The binder covered a mixed surface of helices and loops on a bacterial type 11 methyltransferase. Histidine-rich loops and several aromatic side chains made up much of this surface, together with helical stretches bearing glutamate and arginine.

Target sequence: MLAERRRLSRKHLVGEGVEVGALHHPMELGERARVRYVDRMDVEGLRAHYPELRAYDLVPVDVVDDGEKLGTLPDGSLDFVVANHFLEHTENPLGTIRNHLSKVKVDGVAYFAIPNRDHSFDRERALTPFDHLVRDDVEGPAWSRFDHFREWARYVERIDDPQAIEAQARRLAEANYSIHFHVWDANSFADFLDRACIHLGGSFEVREFALNQTEVIAVLARTEKPAAPRRSWTPEPAARGLRRLAARIRSAIVR

Starting minibinder, 65 residues: MSLREALARVKTEEDFVAFLREQKREGRLIFIPPGDVPALYAMAQAYIAGRISEERFAEAFEVYE

A model of the two together, with the target as the first chain:
Amino acid sequence: MLAERRRLSRKHLVGEGVEVGALHHPMELGERARVRYVDRMDVEGLRAHYPELRAYDLVPVDVVDDGEKLGTLPDGSLDFVVANHFLEHTENPLGTIRNHLSKVKVDGVAYFAIPNRDHSFDRERALTPFDHLVRDDVEGPAWSRFDHFREWARYVERIDDPQAIEAQARRLAEANYSIHFHVWDANSFADFLDRACIHLGGSFEVREFALNQTEVIAVLARTEKPAAPRRSWTPEPAARGLRRLAARIRSAIVR
Amino acid sequence: MSLREALARVKTEEDFVAFLREQKREGRLIFIPPGDVPALYAMAQAYIAGRISEERFAEAFEVYE
């Protein structure tokens, strides 16, 4: 796992950037990269909210900000944004991609690693449909938020009693606990990125897509095109590009 | 001590934090992604409460070995 992350880091992460949600496992960087660490609270707050983090040495938090929005960072100011095992915790992944890309320069990159459902504790959970994620971006995520906490209680915590599921989901939602809201495997994440590119007006291209043991890595490069506004947008089929990316992934999976 | 034996000794949330520290010290399970630690803690709570078996709890860690 680390060897592939190191290879891609040396290739793509050059200049000044940020890493979102690094916690105890910061991205290894080459000599030509500088990073600031972003999280939604400082280290002291993180340990209070997540007692389990007391087991680990955490990187300092240089910027306190919403990891989905990055609203305190100037637009077009960075060479890169890294968000490893973060996107599945976002309530609005499409909006998160839009926001991260808005913070990098043209030709700057957003680096994502996400868990592959086939090699995760999510393997009993349904893959998240693209239309679900469009609705999260267009309407906001409130429509499905509580159902995600029920899924977590049922399939991750393995609670079988419906009343106990409801009670646990309520406790997690009230605590704003960091769960996996959304679920992908390698094929569905590739399809998601191709459709996300259309949804976001061609504002990025997929520069890297790698299977890395239990995770899927994608490097998105910002283009000159602005992201599409948040609205009901019906994408045109990108059949040629979509088939090519999906075919590469199917070939990698078979191997 | 095996991973299974170490997990079997987890009886409280503090035992689980101590288990994570020990695995780190032993150079095991060092690639637990940040986002997965809350998930594993929730499963530890389920195990402590008797909602999942020791076998099911141990399975959650197989992907990190």
């Amino acid at each position: 796992m680390l060897a592939e992350r190191r290879r891609l880091s040396r290739k793509h992460l050059v200049g000044e950037g940020v890493e979102v949600g690094a916690l105890h496992h910061p991205m290894e960087l080459g000599e030509r990269a500088r990073v600031r660490y972003v999280d939604r609270m400082d280290v002291e707050g993180l340990r209070a909210h997540y007692p389990e983090l007391r087991a680990y040495d955490l990187v300092p938090v240089d910027v306190v900000d919403d990891g989905e929005k990055l609203g305190t960072l100037p637009d077009g100011s960075l060479d890169f944004v890294v968000a490893n095992h973060f996107l599945e915790h976002t309530e609005n992944p499409l909006g998160t991609i839009r926001n991260h890309l808005s913070k990098v320069k043209v030709d700057g990159v957003a680096y994502f690693a996400i868990p592959n459902r086939d090699h995760s504790f999510d393997r009993e959970r349904a893959l998240t449909p693209f239309d679900h994620l469009v609705r999260d971006d267009v309407e906001g995520p409130a429509w499905s938020r509580f159902d995600h906490f029920r899924e977590w209680a049922r399939y991750v915590e393995r609670i079988d009693d419906p009343q106990a599921i409801e009670a646990q989901a309520r406790r997690l939602a009230e605590a704003n606990y960091s769960i996996h809201f959304h679920v992908w495997d390698a094929n569905s994440f590739a399809d998601f990125l191709d459709r996300a590119c259309i949804h976001l007006g061609g504002s990025f291209e997929v520069r890297e897509f790698a299977l890395n043991q239990t995770e899927v890595i994608a490097v998105l490069a910002r283009t000159e095109k602005p992201a599409a506004p948040r609205r009901s947008w019906t994408p045109e089929p990108a059949a040629r590009g979509l088939r090519r990316l999906a075919a590469r992934i199917r070939s990698a999976i078979v191997r | 001590m095996s991973l299974r034996e170490a997990l079997a000794r987890v009886k409280t949330e503090e035992d689980f934090v101590a288990f994570l520290r020990e695995q780190k010290r032993e150079g095991r399970l060092i690639f637990i992604p940040p986002g997965d630690v809350p998930a594993l803690y929730a499963m530890a709570q389920a195990y402590i409460a008797g909602r999942i078996s020791e076998e099911r709890f141990a399975e959650a860690f197989e992907v990190y070995e």

The binder met the target mainly through helix 2, the following loop and helix 3, with further contacts around helix 4. All structures and outcomes here were computed, not measured. Each design applied one or more swaps to the baseline, meaning the best design up to that point, and was compared with it. Swaps always refer to binder residues.

## Design 1: L20F, Y41F

Binder L20, in helix 2, rested against target A55 and Y56, while binder Y41, in helix 3, lay against target E52. With both changed to phenylalanine, the modelled interface deteriorated, and the starting design remained the baseline. No reliable binding pose emerged, so the cost could have come from the extra bulk at position 20, the missing hydroxyl at 41, or both.

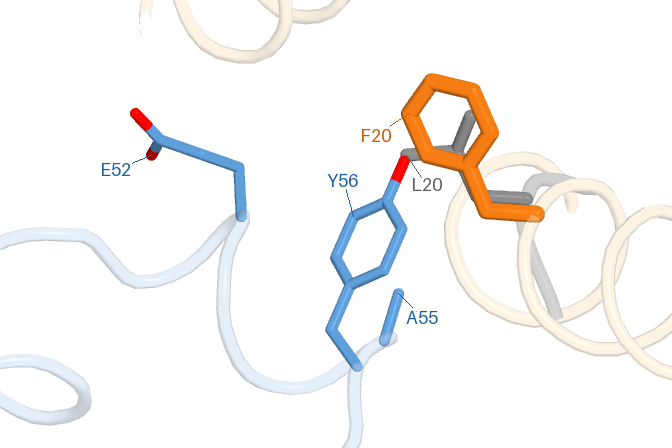
L20F beside target E52, A55 and Y56, with the old side chain gray, the new one orange and target residues blue. Throughout, dashed lines are the polar contacts of just the one model drawn; the text goes by what most predictions agree on, which may be fewer bonds.

## Design 2: R56Q, V63L

In helix 4, binder R56 lay against the similarly charged target R158, and binder V63 touched target H119. Swapping them for glutamine and leucine was predicted to be harmless but no real gain, so neither was kept. The leucine reached target S120 as well as H119, while the glutamine only grazed R158. Any relief of charge repulsion may have been offset by lost packing.

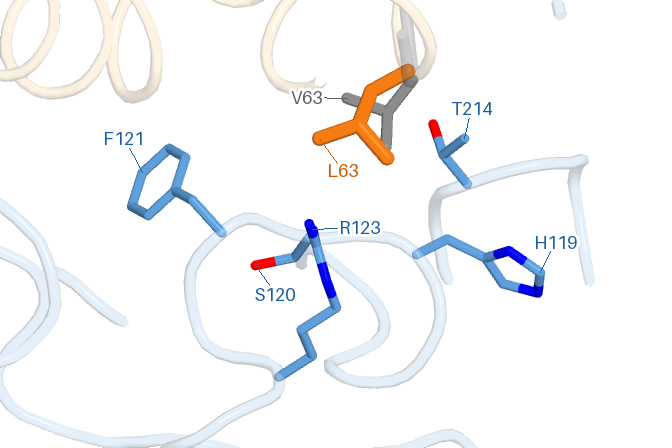
V63L with target H119, S120 and T214.

## Design 3: L20V, D36E, A46L

This design shortened binder L20, which touched target A55 and Y56, and lengthened two helix 3 residues: D36, against target F121 and near the acidic E88, and A46, against target E157. The calculation strongly disfavored the combination. The binder could not be placed with confidence, leaving no contacts to show which swap was responsible.

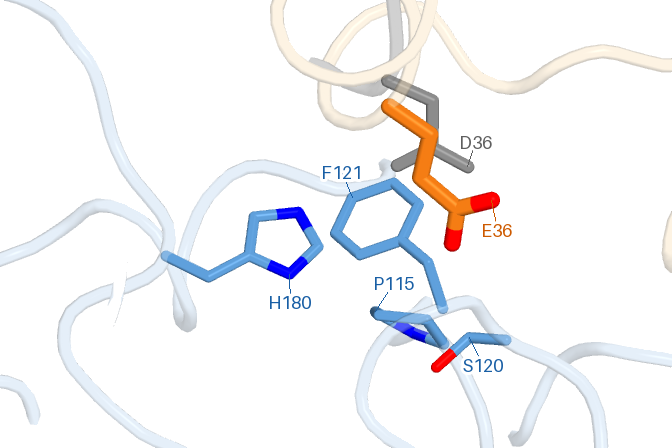
D36E among target P115, S120, F121 and H180.

## Design 4: V17I, P33Q

Binder V17, in helix 2, sat against target R54 and A55, and binder P33, just before helix 3, touched target H85. With isoleucine and glutamine in their places, the modelled interface improved, and this became the baseline.

The isoleucine extended to target E52. The glutamine kept the H85 contact and donated or accepted a new hydrogen bond with target R5, although binder P34 lost touch with target H24. Broader packing and a polar group that proline lacks are both plausible sources of the gain.

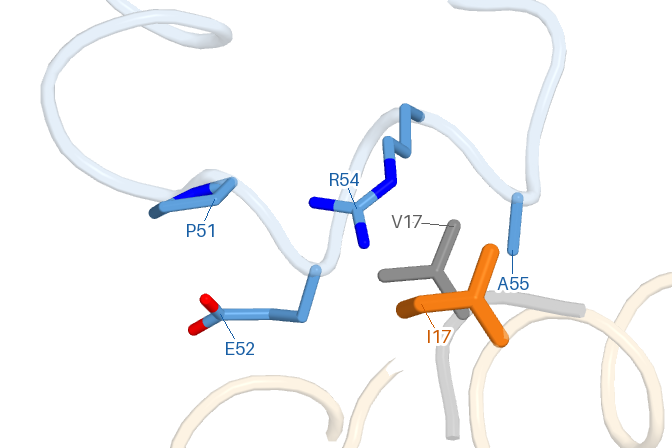
V17I next to target P51, E52, R54 and A55.

## Design 5: A42R

Arginine replaced binder A42, a helix 3 residue that only brushed target E157 in the baseline. This single swap was predicted to be helpful and was carried forward. R42 formed a salt bridge with target E157 and lay along both E157 and Y177, while binder P34 regained target H24. Arginine probably suited the site because its long chain could lean on the aromatic ring while bringing a positive charge to the glutamate.

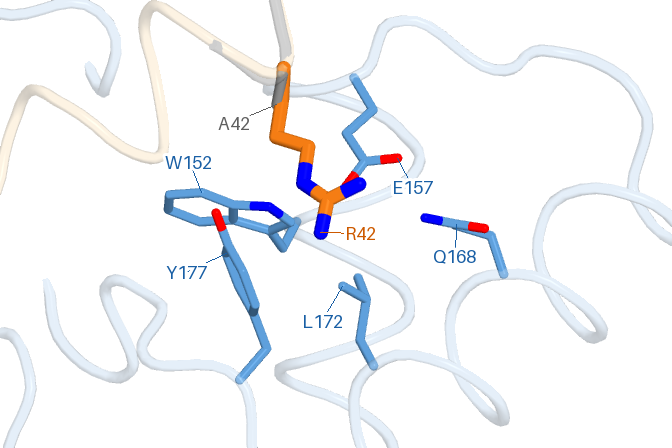
A42R with target W152, E157 and Y177.

## Design 6: P34L, D36Y

At the start of helix 3, binder P34 nestled against target L23, H24 and H25, and binder D36 touched target F121. Leucine and tyrosine at these positions made the modelled interface deteriorate sharply.

The binder shifted, leaving both new side chains with only glancing contacts. Its loop lost the backbone hydrogen bonds from I30 and I32 to target H25 and H24, and binder F31 left target M1. Proline and aspartate both suit the first turn of a helix, and larger replacements may have unseated that turn.

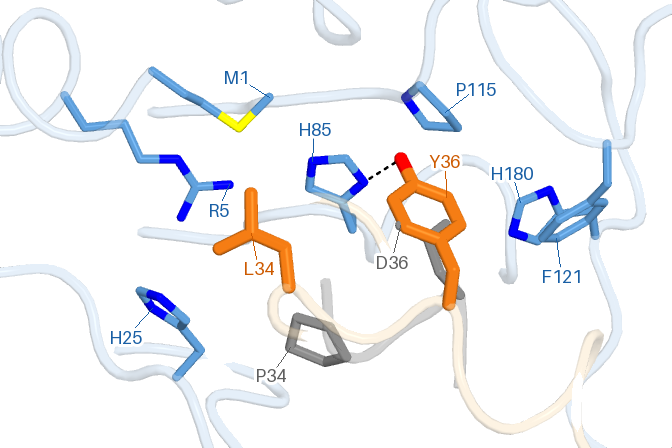
D36Y and P34L with target H25, H85, F121 and H180.

## Design 7: I30P

Binder I30, a loop residue whose backbone hydrogen-bonded to target H25, became proline. The calculation disfavored the swap. The proline hardly reached H25, the salt bridge from binder K24 to target D57 disappeared, and binder V37 came away from target L53. Proline restricts backbone angles, so it may have changed how the loop positioned the helices on either side.

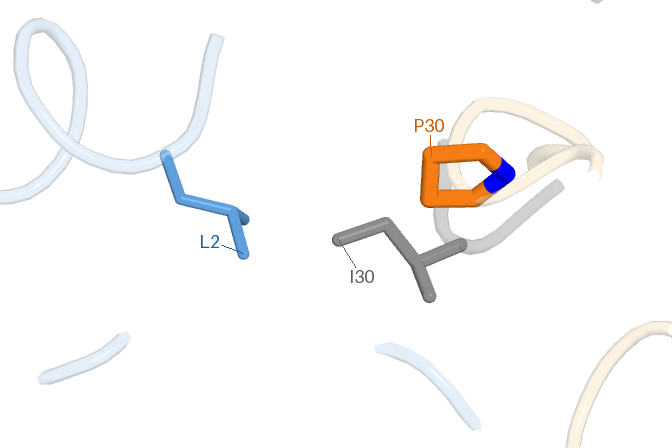
I30P near target L2.

## Design 8: F31K, V37L, R56Y

Binder F31, in the loop, touched target M1 and L2, and binder V37, in helix 3, touched target E52, L53 and Y56. Binder R56 made a salt bridge to target E124 but sat near the positive R123 and R158. Changing the three to lysine, leucine and tyrosine was favored by the calculation, and all entered the baseline.

The lysine hydrogen-bonded to target Q213, the leucine settled against target H24 and Y56, and the tyrosine lay on target R158. Binder I17 and Y41 both gained target P51, while binder M43 and V63 lost target V156 and H119, respectively. Packing on R158 without charge repulsion may have helped, but no swap was tested alone.

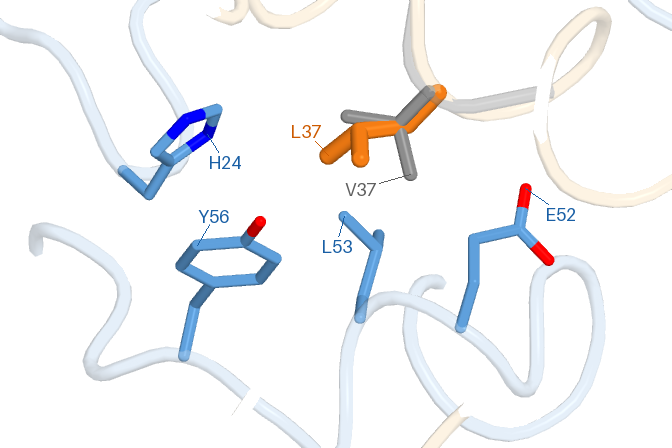
V37L among target H24, E52, L53 and Y56.

## Design 9: A39Y, Y64V

Binder A39, in helix 3, sat against target F121 and W152, whereas binder Y64, in helix 4, only skimmed F121. Tyrosine at 39 with valine at 64 was predicted to be very harmful. No dependable pose was found. Crowding of the two target rings by the new tyrosine is a likely cause, though removing Y64 could also have disturbed the binder's own fold.

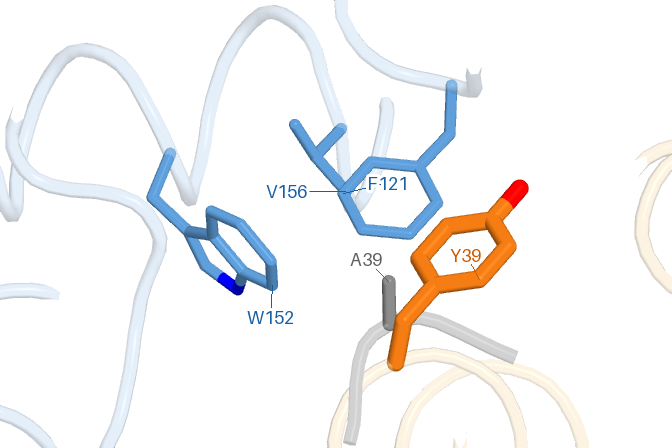
A39Y with target F121, W152 and V156.

## Design 10: I17K, L20P, R51E

Binder I17 and L20 together covered target P51, E52 and R54 through Y56. Binder R51, in the loop after helix 3, hydrogen-bonded to the backbone of target E157 and touched I159. With lysine, proline and glutamate swapped in, the modelled interface deteriorated greatly.

The binder had no trustworthy placement. Proline may have disrupted helix 2, and each new charge may have met a like one, the lysine near target R54 and the glutamate near target E157.

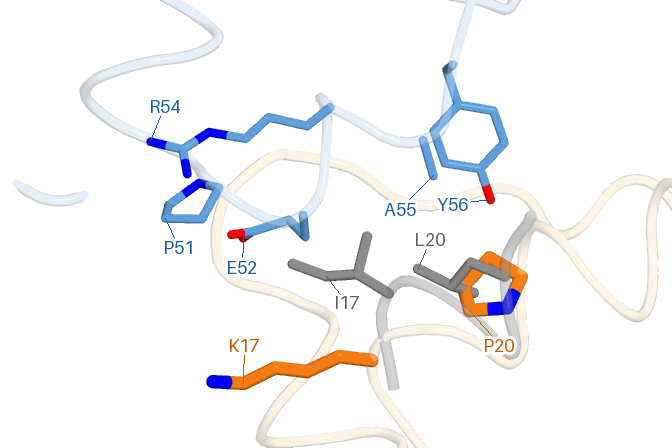
I17K and L20P beside target P51, E52, R54, A55 and Y56.

## Design 11: L37A, Y56D

Alanine replaced binder L37, which touched target H24 and Y56, and aspartate replaced the binder's own Y56, which lay on target R158. The pair was heavily disfavored, and the calculation settled on no convincing pose. Both swaps removed much of a side chain's packing surface, and any attraction between aspartate and R158 apparently could not make up for that.

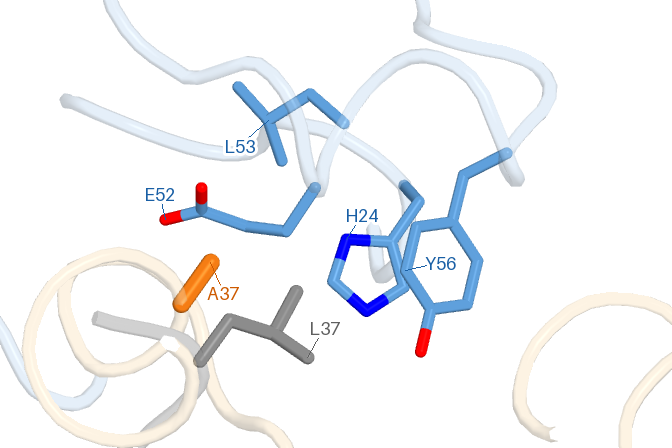
L37A with target H24, E52, L53 and Y56.

## Design 12: I30P, P38A, V63L

These swaps altered binder I30, backbone-bonded to target H25; binder P38, in helix 3 against target Y50 and Y177; and binder V63, by then only just reaching target H119 and T214. Together they were predicted to be highly harmful.

This time P30 kept the H25 bond, and L63 touched target H119 and S120. However, A38 retained only Y177, binder G35 lost its backbone hydrogen bond to target H89, and binder I17 left target P51 and E52. Removing the proline ring may have loosened helix 3, though I30P had already been unfavorable alone.

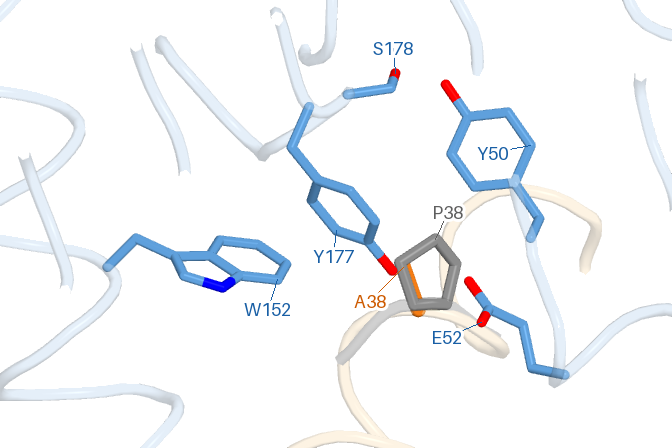
P38A among target Y50, W152, Y177 and S178.

## Design 13: I32L, Q33S, R42A

In the binder's loop, I32 made a backbone hydrogen bond to target H24, and Q33 engaged target R5 and H85. Binder R42 paired with target E157 and also hydrogen-bonded to Y177. On changing these to leucine, serine and alanine, the modelled interface deteriorated severely.

The serine hydrogen-bonded to both R5 and H85, but the leucine lost the H24 bond. The alanine touched target W152 and E157 without arginine's polar links, and binder E14 lost its salt bridge to target R54. The losses at positions 32 and 42 seem the likeliest causes.

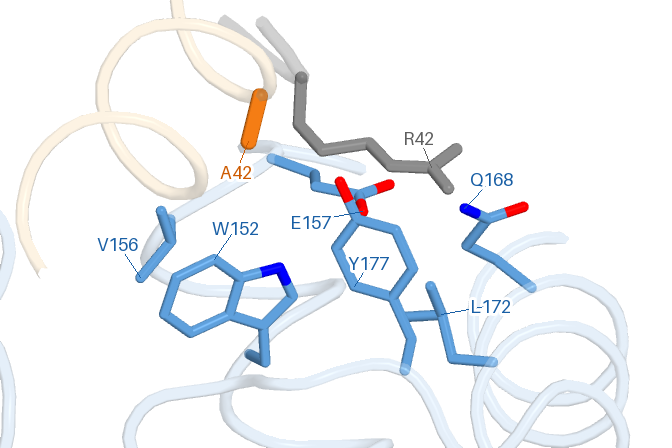
R42A with target W152, E157 and Y177.

## Design 14: I17E, Q33E

Glutamate replaced both binder I17, which spanned target P51, E52, R54 and A55, and binder Q33, the partner of target R5 and H85. The calculation disfavored this by a wide margin and gave no reliable pose. Glutamate at 33 could in principle pair with R5, so lost nonpolar packing at 17 and repulsion from target E52 offer a reasonable, though untested, explanation.

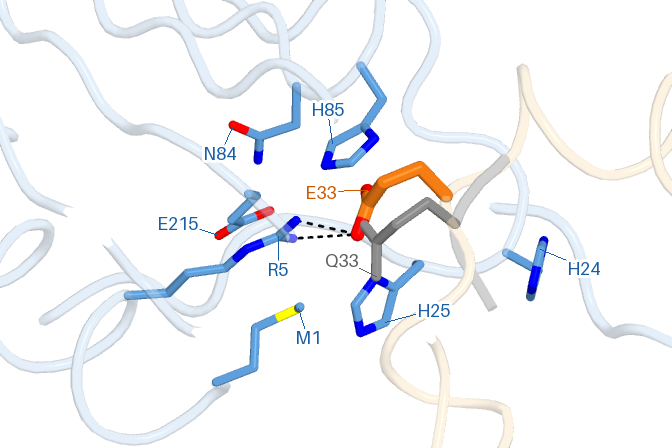
Q33E near target R5, H85 and E215.

## Design 15: Q33S, L37V, R42A

Three binder side chains were shortened: Q33, at target R5 and H85; L37, at target H24 and Y56; and R42, at target E157 and Y177. The predicted harm was large.

The serine bonded to H85 but not R5, the valine touched target E52 and L53 instead of leucine's partners, and the alanine met target W152 and E157 with no salt bridge. Binder I17 also lost packing, and binder I30 lost its bond to target H25. Shorter reach at several sites probably added up.

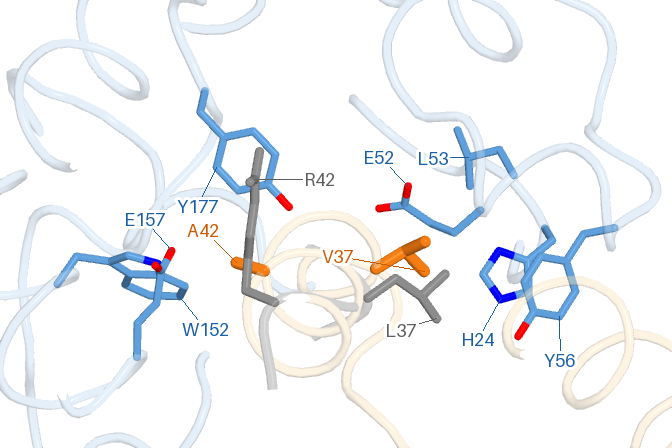
R42A and L37V with target H24, Y56, E157 and Y177.

## Design 16: K31T, L37Y, A39Y

Threonine replaced binder K31, which hydrogen-bonded to target Q213. Tyrosines replaced binder L37, against target H24 and Y56, and binder A39, against target F121 and W152. The modelled interface deteriorated drastically, with no credible pose. As design 9 also contained A39Y and ended the same way, crowding along helix 3 is a plausible cause, although neither design isolated that swap.

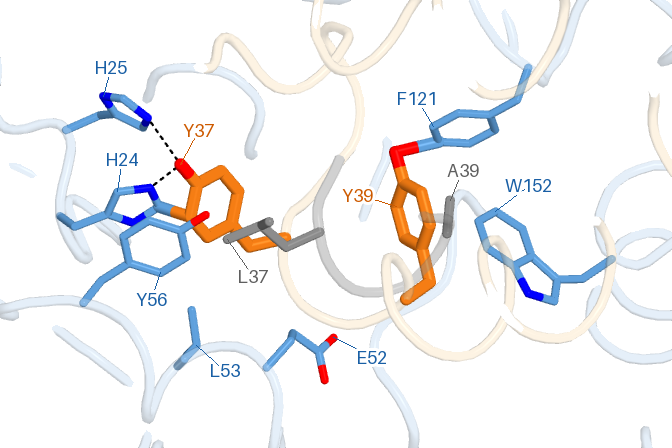
A39Y and L37Y among target H24, Y56, F121 and W152.

## Design 17: P34L, Y56W

Binder P34, seated on target L23, H24 and H25, became leucine, and binder Y56, on target R158, became tryptophan. The calculation strongly disfavored the result.

The tryptophan added contacts with target R123 and E124, and binder E59 gained a salt bridge to R123. The leucine, however, touched target M1 and H25 while giving up L23 and H24, and binder I30 lost its H25 bond. That bond also vanished in design 6, suggesting that proline at 34 helped seat the neighboring loop.

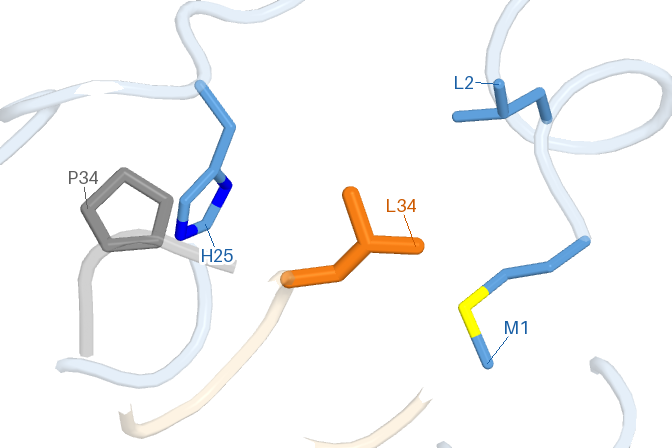
P34L with target M1, L2 and H25, the old binder laid onto the new pose.

## Design 18: E14D, I17P, A46L

In helix 2, binder E14 formed a salt bridge with target R54, and binder I17 covered target P51, E52, R54 and A55. Binder A46 scarcely met target E157. Aspartate, proline and leucine at these positions were predicted to be very harmful.

The aspartate preserved the salt bridge and the leucine remained marginal, but the proline touched only R54. Binder P38 and Y41 lost target Y50 and P51, respectively, and binder R42 lost its hydrogen bond to target Y177. Proline is the main suspect, since it offered less packing and may have distorted helix 2.

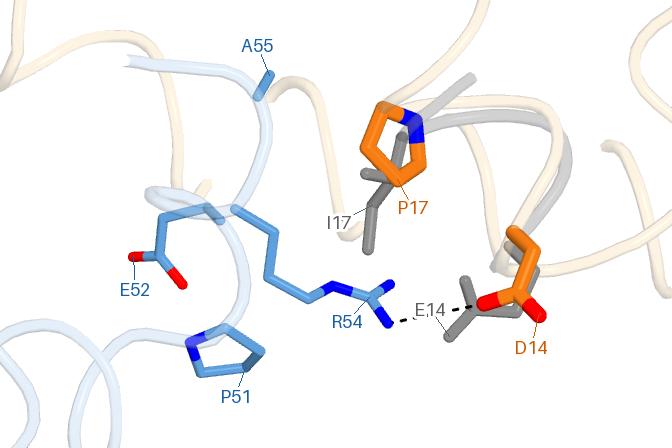
I17P and E14D beside target P51, E52, R54 and A55.

## The final design

Design 8 was the best overall, carrying V17I, F31K, P33Q, V37L, A42R and R56Y. Its modelled interface was much improved over the start and was predicted with confidence.

Final sequence: MSLREALARVKTEEDFIAFLREQKREGRLIKIQPGDLPALYRMAQAYIAGRISEEYFAEAFEVYE

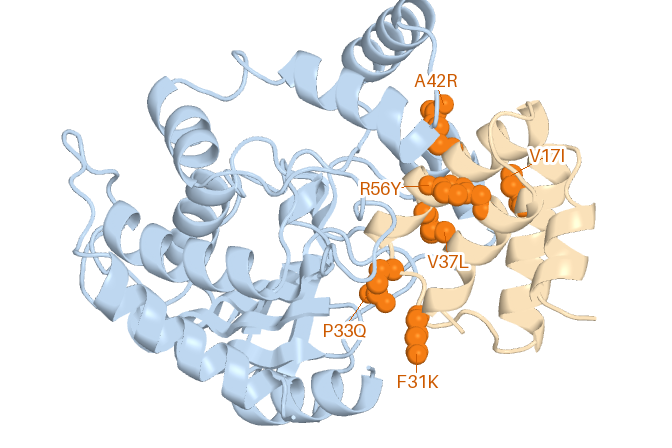
The whole final complex, with the target pale blue, the binder pale orange and side chains that differ from the start as orange spheres.

## What this target wants from a binder

At the center, the predictions favored a loop whose backbone at binder I30 and I32 bonded to target H25 and H24, with long polar side chains at 31 and 33 reaching target Q213 and R5. In helix 3 they favored compact P34, G35, P38 and A39 against the target's histidines and aromatic rings, leucine at 37, and arginine at 42 facing target E157 and Y177. That arginine was the only gain traced to a single swap.

On the flanks, the favored design placed aliphatic I17 and L20 on the target's P51 to Y56 stretch, paired binder E14 and K24 with target R54 and D57, and laid a neutral aromatic at position 56 on target R158.

The predictions argued against new prolines in helix 2 or at 30, bulky replacements at 34, 36, 37 or 39, charge at 17, and trimming 37, 38 or 42. Most of these cautions came from combined swaps, so the share of each position remained uncertain.